Student: This site on a helix-turn-helix transcriptional regulator from Frankiaceae mixes charged and nonpolar helix surfaces with a loop of small, mostly polar residues. How can an antibody Fv suit both?

The target: MTGVTGRLLSLGDVAALLVETSPTGTISRQTADAITRRKGFPDPVTRTAAGRLWDEEQVRAWIAEHRRPPEAPPDTGPLR

The starting Fv: VH: QVQLQQSGPELVRPGASVKMSCKASGYFFTFYIMHWVKQRPGQALEWIGMIRPGSGETTLNQKFRGKATLNVDKSSNTAYMQLSSLTSEDSAVYYCARAVFGLDYWGQGTTLTVSS VL: DIQMTQSPASLSASVGETVTITCRASENIGDNLTWYQQKQGKSPQLLVYNADNLFEGVPSRFSGSGSGTQFSLKINSLQPEDFGGYFCQHDRSLPYTFGGGTKLEVK

Here is the predicted structure of the unmutated complex.
């Protein structure tokens, strides 16, 4: 809990942030789930019966680090 | 609890413009892309476009370019759609819906009647 | 644009029967297929997303299947509240498009 700096995010919330830069505005659940399991993606802060929860600031920091300038977004597009 | 509350029905004359609203609650408004959908009786639904509430960036179906304009007000968690140069073909029910895995929550719809 | 062809356009069935509604895409959409229910005078409600994922709160008698260009929605043991409209939608690319719908009526 010591690393929590923002709101707690569900997989749906994480997926919504991942598609913010996507040209199609979509991502499959399987793709979002796969991204959250990549080496270097933030660990969940906690788990509930409804699923894993992440810290917003950690997720946003990961997205900022792994987004590329103007070509294709490497972290969200290819995994569709 | 996610809710999308749309503005009430509109009765307008041809050639006019109308602006309808969709107030969101129960989720992080700026995270989720907001979509707008048109439904005329007896016809398939039509996707109008989407808006990213965080940036305000919009993408429209080519069929609705020049017809629809999408906006948001982040401070009130409200999305707006303006329809211009109205004709009888614009008479429909209009929905807002949020998305990430499909259009998972829909507003109740705004009925627009364009009467000559 | 990708066209979604839905069949049948209407279907009559009795409570307790099992029905299947189909949706065909004009090109490969992977699993980017969503099913909705819409009752008369109401807004659509999400049933199944990404072809076979049941939305939260949707009864387990609903199921989706398919990938690529052919998709099905199956409703086991129809209940009175299941009668109404059903339609599919793709989100593979822009613009999103919808099937023409299936009206499910009590026999």
């Amino acid at each position: 809990m010591t690393g929590v700096t923002g709101r707690l995010l569900s997989l749906g919330d994480v997926a919504a942030l991942l598609v913010e830069t996507s040209p199609t505005g979509t991502i499959s659940r399987q793709t979002a789930d796969a991204i959250t399991r990549r080496k270097g993606f933030p660990d969940p802060v906690t788990r509930t019966a409804a699923g894993r929860l992440w810290d917003e600031e950690q997720v946003r920091a990961w997205i900022a680090e792994h987004r590329r300038p103007p070509e294709a977004p490497p972290d969200t597009g290819p995994l569709r | 609890q996610v809710q999308l509350q749309q503005s009430g029905p509109e009765l307008v004359r041809p050639g006019a413009s109308v602006k309808m609203s969709c107030k969101a609650s129960g989720y992080f408004f700026t995270f989720y892309i907001m979509h707008w959908v048109k439904q005329r009786p007896g016809q398939a639904l039509e996707w109008i476009g989407m808006i990213r509430p965080g940036s305000g960036e919009t993408t429209l179906n080519q069929k609705f370019r020049g017809k629809a304009t999408l906006n948001v007000d982040k401070s009130s968690n409200t999305a707006y759609m303006q329809l211009s140069s109205l004709t009888s073909e614009d008479s429909a029910v209009y929905y807002c819906a949020r998305a990430v895995f499909g259009l998972d929550y829909w507003g109740q719809g705004t009925t627009l009647t364009v009467s000559s | 644009d990708i066209q979604m062809t839905q069949s049948p356009a209407s279907l009559s069935a009795s409570v307790g029967e099992t029905v299947t509604i189909t949706c065909r895409a004009s090109e490969n959409i992977g699993d980017n297929l969503t099913w909705y229910q819409q009752k008369q005078g109401k807004s659509p409600q999400l049933l199944v997303y990404n072809a076979d994922n049941l939305f939260e709160g949707v009864p387990s008698r609903f199921s989706g299947s398919g990938s690529g260009t052919q998709f099905s929605l199956k409703i086991n043991s129809l209940q009175p509240e299941d009668f109404g409209g059903y339609f599919c939608q793709h989100d593979r690319s822009l613009p999103y498009t919808f099937g023409g719908g299936t009206k499910l009526e009590v026999k």

Tutor: H: marks the heavy chain and L: the light; target residues have no prefix, and each chain is numbered sequentially. Every structure and binding effect here is computed, not measured.

Student: Does the H:F31Y candidate retain less affinity than the starting design?

Tutor: Far less, by prediction. In CDR-H1, H:F31 packs against R7, L9, D13, L17 and E56. Tyrosine yields no reliable pose, perhaps because its hydroxyl disturbs that fit.

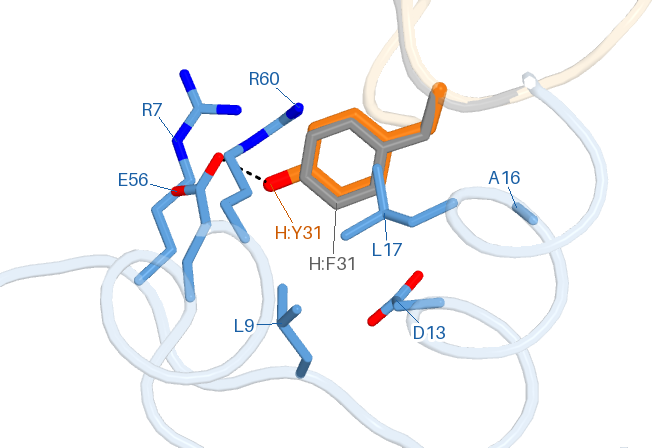
H:F31Y near R7, L9, D13, L17 and E56, with the old side chain gray, the new orange and target residues blue. In every panel, a dashed line is a polar contact in that particular model; only those that persist from model to model count as bonds in the text.

Student: Is L:N53D deleterious to binding?

Tutor: No, it is predicted to be advantageous, and becomes the current lead. This CDR-L2 asparagine grazes R29; aspartate grazes R29 and Q30, plausibly complementing the arginine's charge. Elsewhere, H:V100 gains a backbone hydrogen bond with I27, L:D91 bonds to T26, and H:F101 reaches G12.

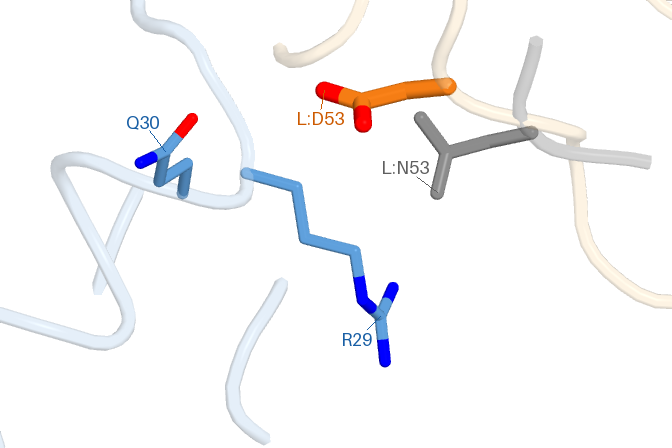
L:N53D with R29 and Q30.

Student: H:E57R: good idea or bad idea?

Tutor: Good idea: predicted affinity rises, so it joins the current lead. Neither side chain at this CDR-H2 position steadily touches the target. H:M50, H:R52 and L:Y96 gain packing while the previous gains elsewhere disappear, so contacts offer no clear explanation. Reversing the charge may suit nearby E20.

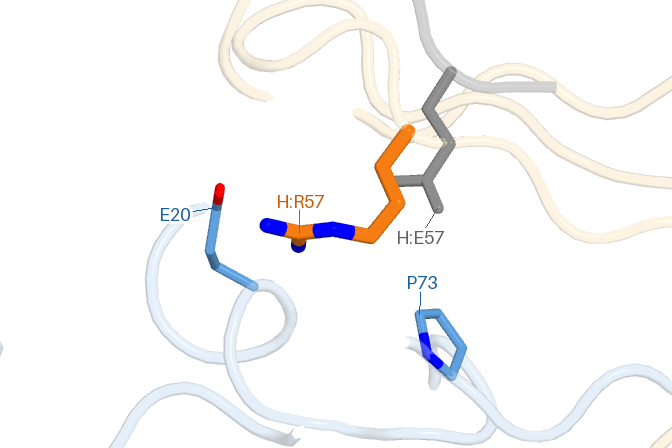
H:E57R with E20 and P73.

Student: Could you help me understand how H:F31Y affects recognition in this background?

Tutor: Modelled recognition suffers. Tyrosine keeps L17 and hydrogen-bonds to E56, but gives up phenylalanine's packing on L9 and D13. The bond apparently cannot repay that loss.

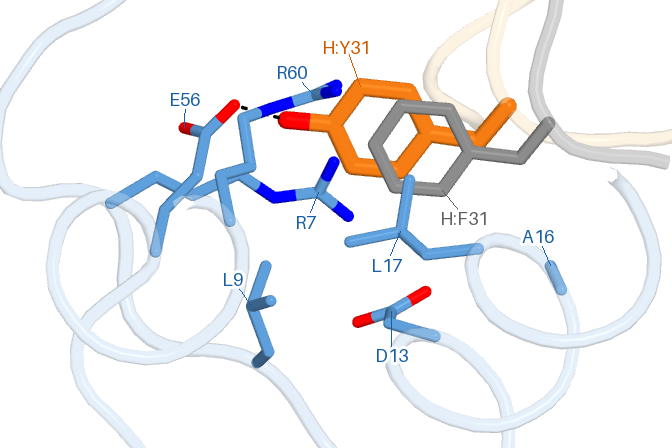
H:F31Y with L9, D13, L17 and E56.

Student: Does H:Y32I with H:I33F raise, lower or preserve binding?

Tutor: The pair lowers predicted binding. H:Y32 hydrogen-bonds to the D13 side chain and the G12 and D13 backbone; isoleucine only packs on A16 and V19. At H:33, phenylalanine keeps G25 but trades V19 for E20. The pose shifts, and H:F28 and H:F31 lose L9. Neither swap can be blamed alone.

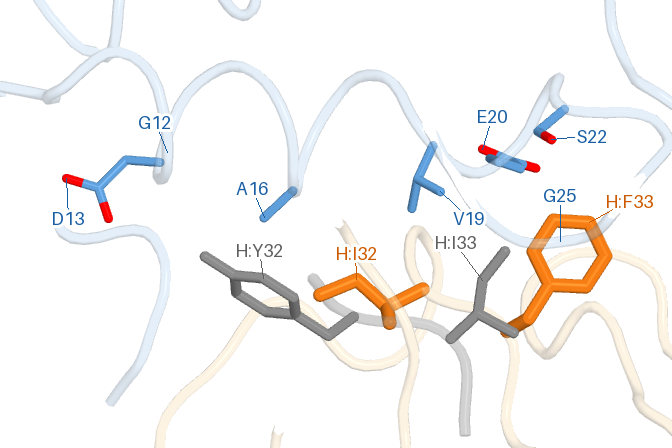
H:Y32I and H:I33F with G12, D13, A16, V19, E20 and G25.

Student: Which direction does binding move with H:Y32D?

Tutor: Sharply downward in the predictions, with no dependable pose. Aspartate probably cannot replace tyrosine's hydrogen bonds or its packing on A16, and may repel D13.

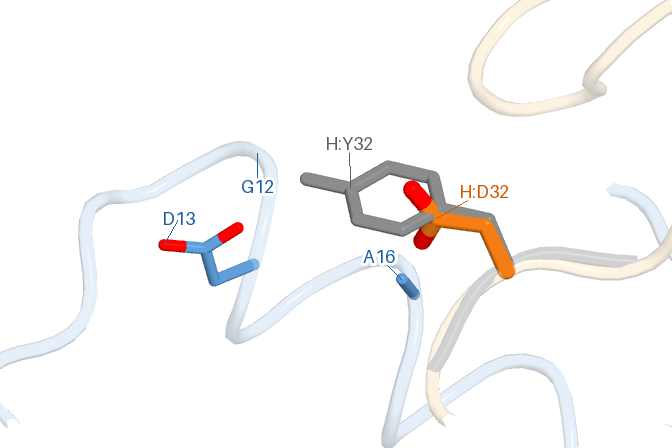
H:Y32D laid onto the earlier design's pose, with G12, D13 and A16.

Student: Does H:S55R retain less affinity than the current lead?

Tutor: No, expected affinity is about the same, and serine stays. Both residues only brush E20 from CDR-H2. An opposite charge nearby does not guarantee a salt bridge.

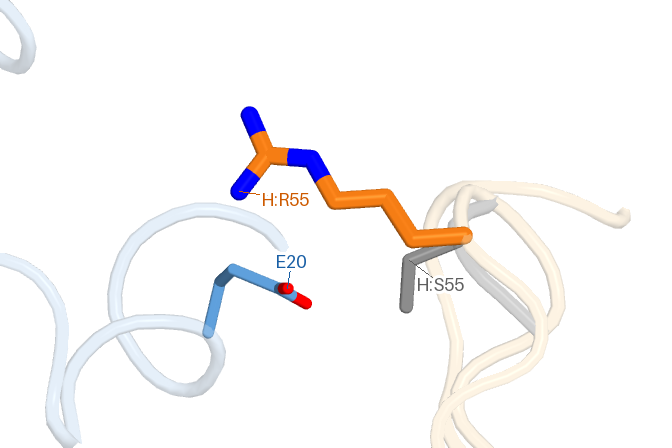
H:S55R with E20.

Student: Is H:S55G with L:L94I deleterious?

Tutor: Yes, the pair is predicted to be deleterious. Glycine loses the faint E20 contact. In CDR-L3, leucine packs on T24 and T76, whereas isoleucine meets D75 and T76. H:M50 also leaves G25, and H:R52 loses its bond to the V19 backbone. A looser hold on the T24–G25 loop may matter, though the swaps' effects are entangled.

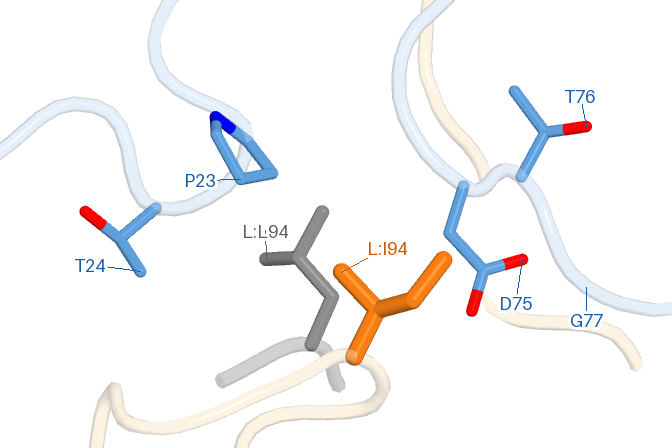
L:L94I with T24, D75 and T76.

Student: H:S55Y with H:F101Y: good idea or bad?

Tutor: Bad idea; computed binding drops. H:Y55 gains packing on E20. In CDR-H3, tyrosine keeps phenylalanine's contacts with A15, I27, S28 and R29 but loses A32. H:R52's bond to V19 and L:Y96's packing on T26 also go. Either swap could be responsible.

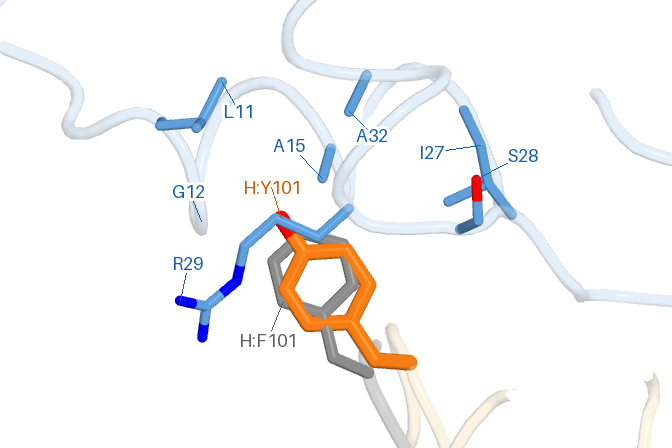
H:F101Y with A15, I27, S28, R29 and A32.

Student: I wonder what L:L94G does to recognition.

Tutor: Predicted recognition suffers badly. Leucine's packing on T24 and T76 dwindles to a glancing touch on T76. The pose shifts, pulling H:M50 from G25, H:R52 from E20 and L:D91 from T26. Leucine seems to brace the binder against this loop.

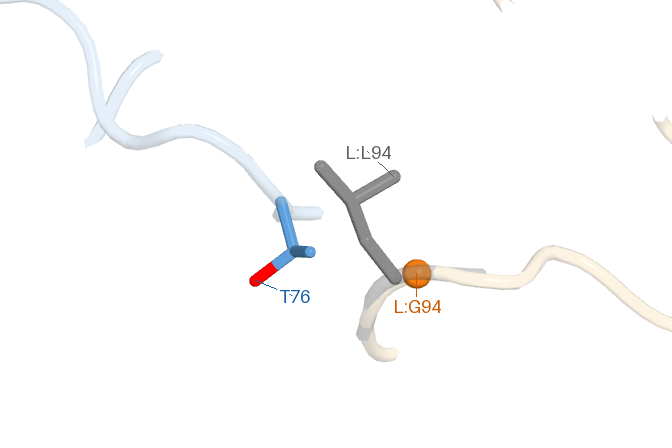
L:L94G with T76, the old binder laid onto the new pose.

Student: Does H:T59P raise, lower or preserve binding?

Tutor: It roughly preserves modelled binding and is not carried forward. Threonine skims P74, and proline skims D75. H:W47, L:L94 and L:P95 gain packing on L79, but these contacts near the target's end apparently add little.

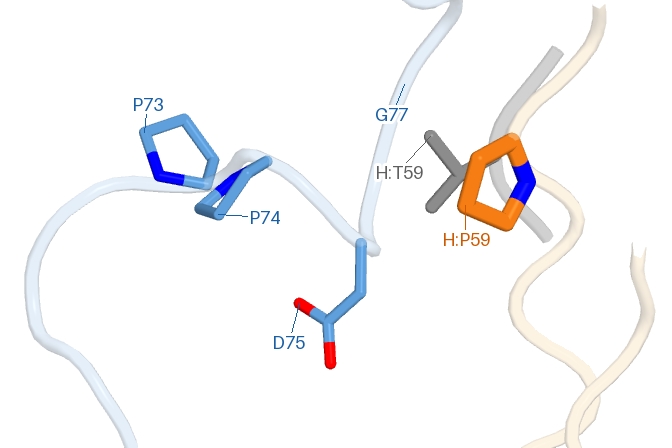
H:T59P with P74 and D75.

Student: Which way does binding move with H:I33P and H:A99S?

Tutor: Upward, by prediction, and both enter the current lead. Proline keeps isoleucine's packing on V19 and G25. Alanine at H:99 has no steady contact, but serine hydrogen-bonds to the G25 backbone. H:V100 gains V19 and regains its I27 backbone bond, while H:M50 reaches T24. Small residues may let the loop settle closer, though the credit belongs to the pair.

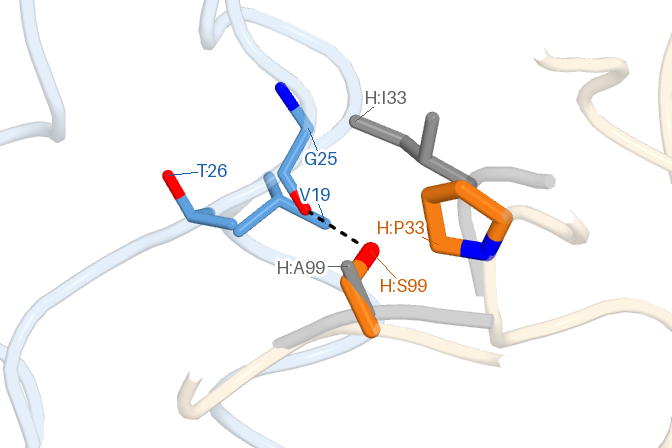
H:I33P and H:A99S with V19, G25 and T26.

Student: Does H:P33I with H:S99I retain less affinity than the current lead?

Tutor: Yes, far less is expected. H:I33 still packs on V19 and G25, but H:I99 exchanges serine's G25 bond for packing on T26. Those gains at H:V100 and H:M50 vanish. Since earlier leads tolerate H:I33, bulk at H:99 is the likelier problem.

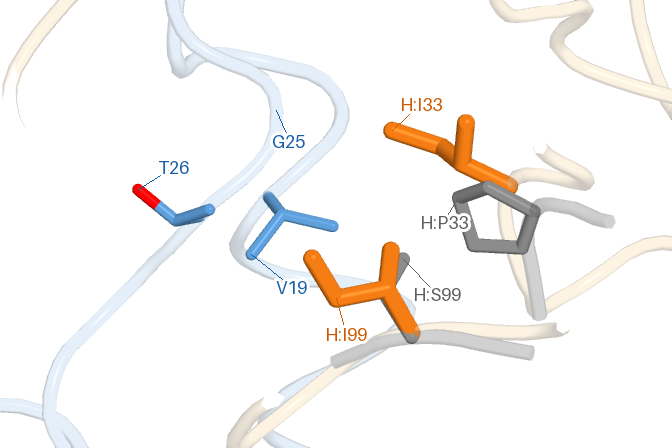
H:P33I and H:S99I with V19, G25 and T26.

Student: Is L:D91K deleterious?

Tutor: Yes, severely so in the predictions. This CDR-L3 aspartate packs on T26 and hydrogen-bonds to it; lysine only packs. H:S99 also loses its G25 bond, and H:P33 and H:V100 lose V19. A long, positive side chain seems to unsettle the surrounding fit.

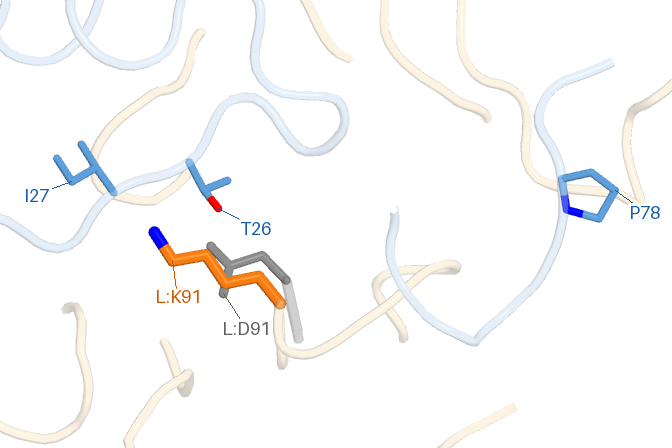
L:D91K with T26, I27 and P78.

Student: H:F101E: good idea or bad?

Tutor: Bad idea; predicted binding plunges. Phenylalanine nestles among G12, A15, I27, S28, R29 and A32. Glutamate forms a salt bridge with R29 but abandons the rest, and L:Y49 loses its R29 packing. One charge pair appears a poor substitute for filling this largely nonpolar recess.

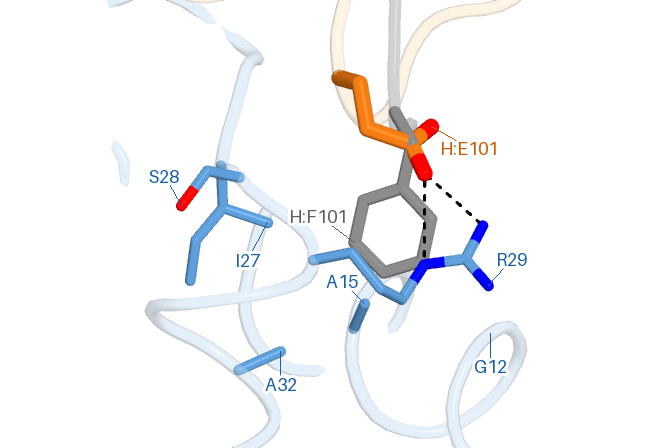
H:F101E with G12, A15, I27, S28, R29 and A32.

Student: Help me understand the effect of L:D91Y on recognition.

Tutor: Computed recognition suffers, though less than with lysine. Tyrosine also packs on T26 without aspartate's hydrogen bond, and H:F101 loses A32. Both replacements suggest that a short hydrogen-bond acceptor suits this spot.

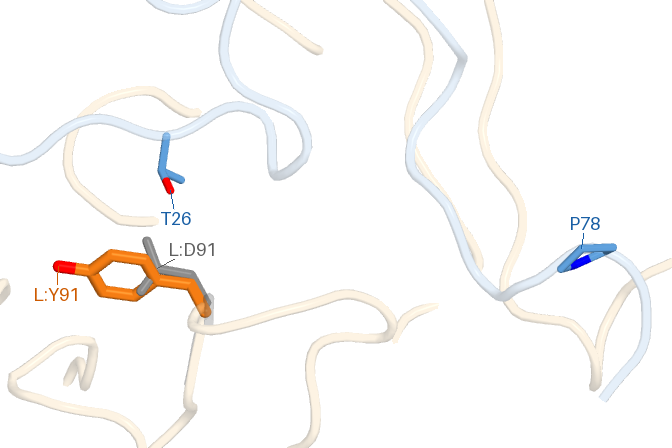
L:D91Y with T26 and P78.

Student: Which design comes out best overall?

Tutor: The one carrying L:N53D, H:E57R, H:I33P and H:A99S. It is predicted to bind far better than the start, with a confidently modelled interface in which L:D53 forms a salt bridge with R29.

Its sequence: VH: QVQLQQSGPELVRPGASVKMSCKASGYFFTFYPMHWVKQRPGQALEWIGMIRPGSGRTTLNQKFRGKATLNVDKSSNTAYMQLSSLTSEDSAVYYCARSVFGLDYWGQGTTLTVSS VL: DIQMTQSPASLSASVGETVTITCRASENIGDNLTWYQQKQGKSPQLLVYNADDLFEGVPSRFSGSGSGTQFSLKINSLQPEDFGGYFCQHDRSLPYTFGGGTKLEVK

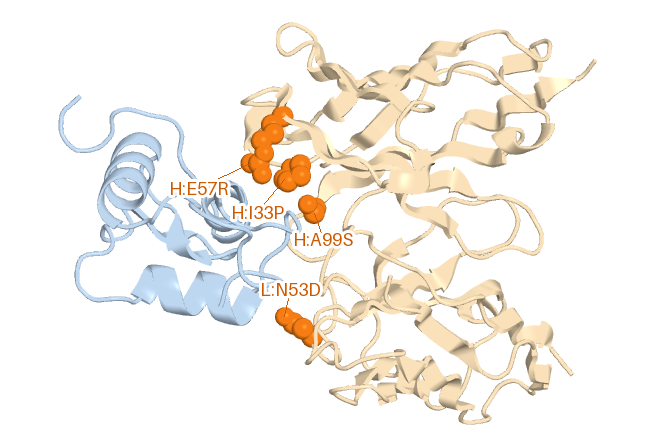
The whole final complex, with the target pale blue, the binder pale orange and side chains that differ from the start as orange spheres.

Student: So what does this target want from a binder?

Tutor: The predictions favor aromatic residues against the helices: phenylalanine at H:31 over L9 and L17, tyrosine at H:32 bonding to D13, and phenylalanine at H:101 between A15 and A32. Around the T24–I27 loop, they favor a close fit, with proline at H:33 paired with serine at H:99, aspartate at L:91 and leucine at L:94. At the edges, they favor aspartate at L:53 beside R29 and, for less clear reasons, arginine at H:57.

They disfavor a hydroxyl on the H:31 ring, acids at H:32 or H:101, large residues at L:91 and probably H:99, and glycine at L:94. A new hydrogen bond or salt bridge is unlikely to help here if it costs established packing.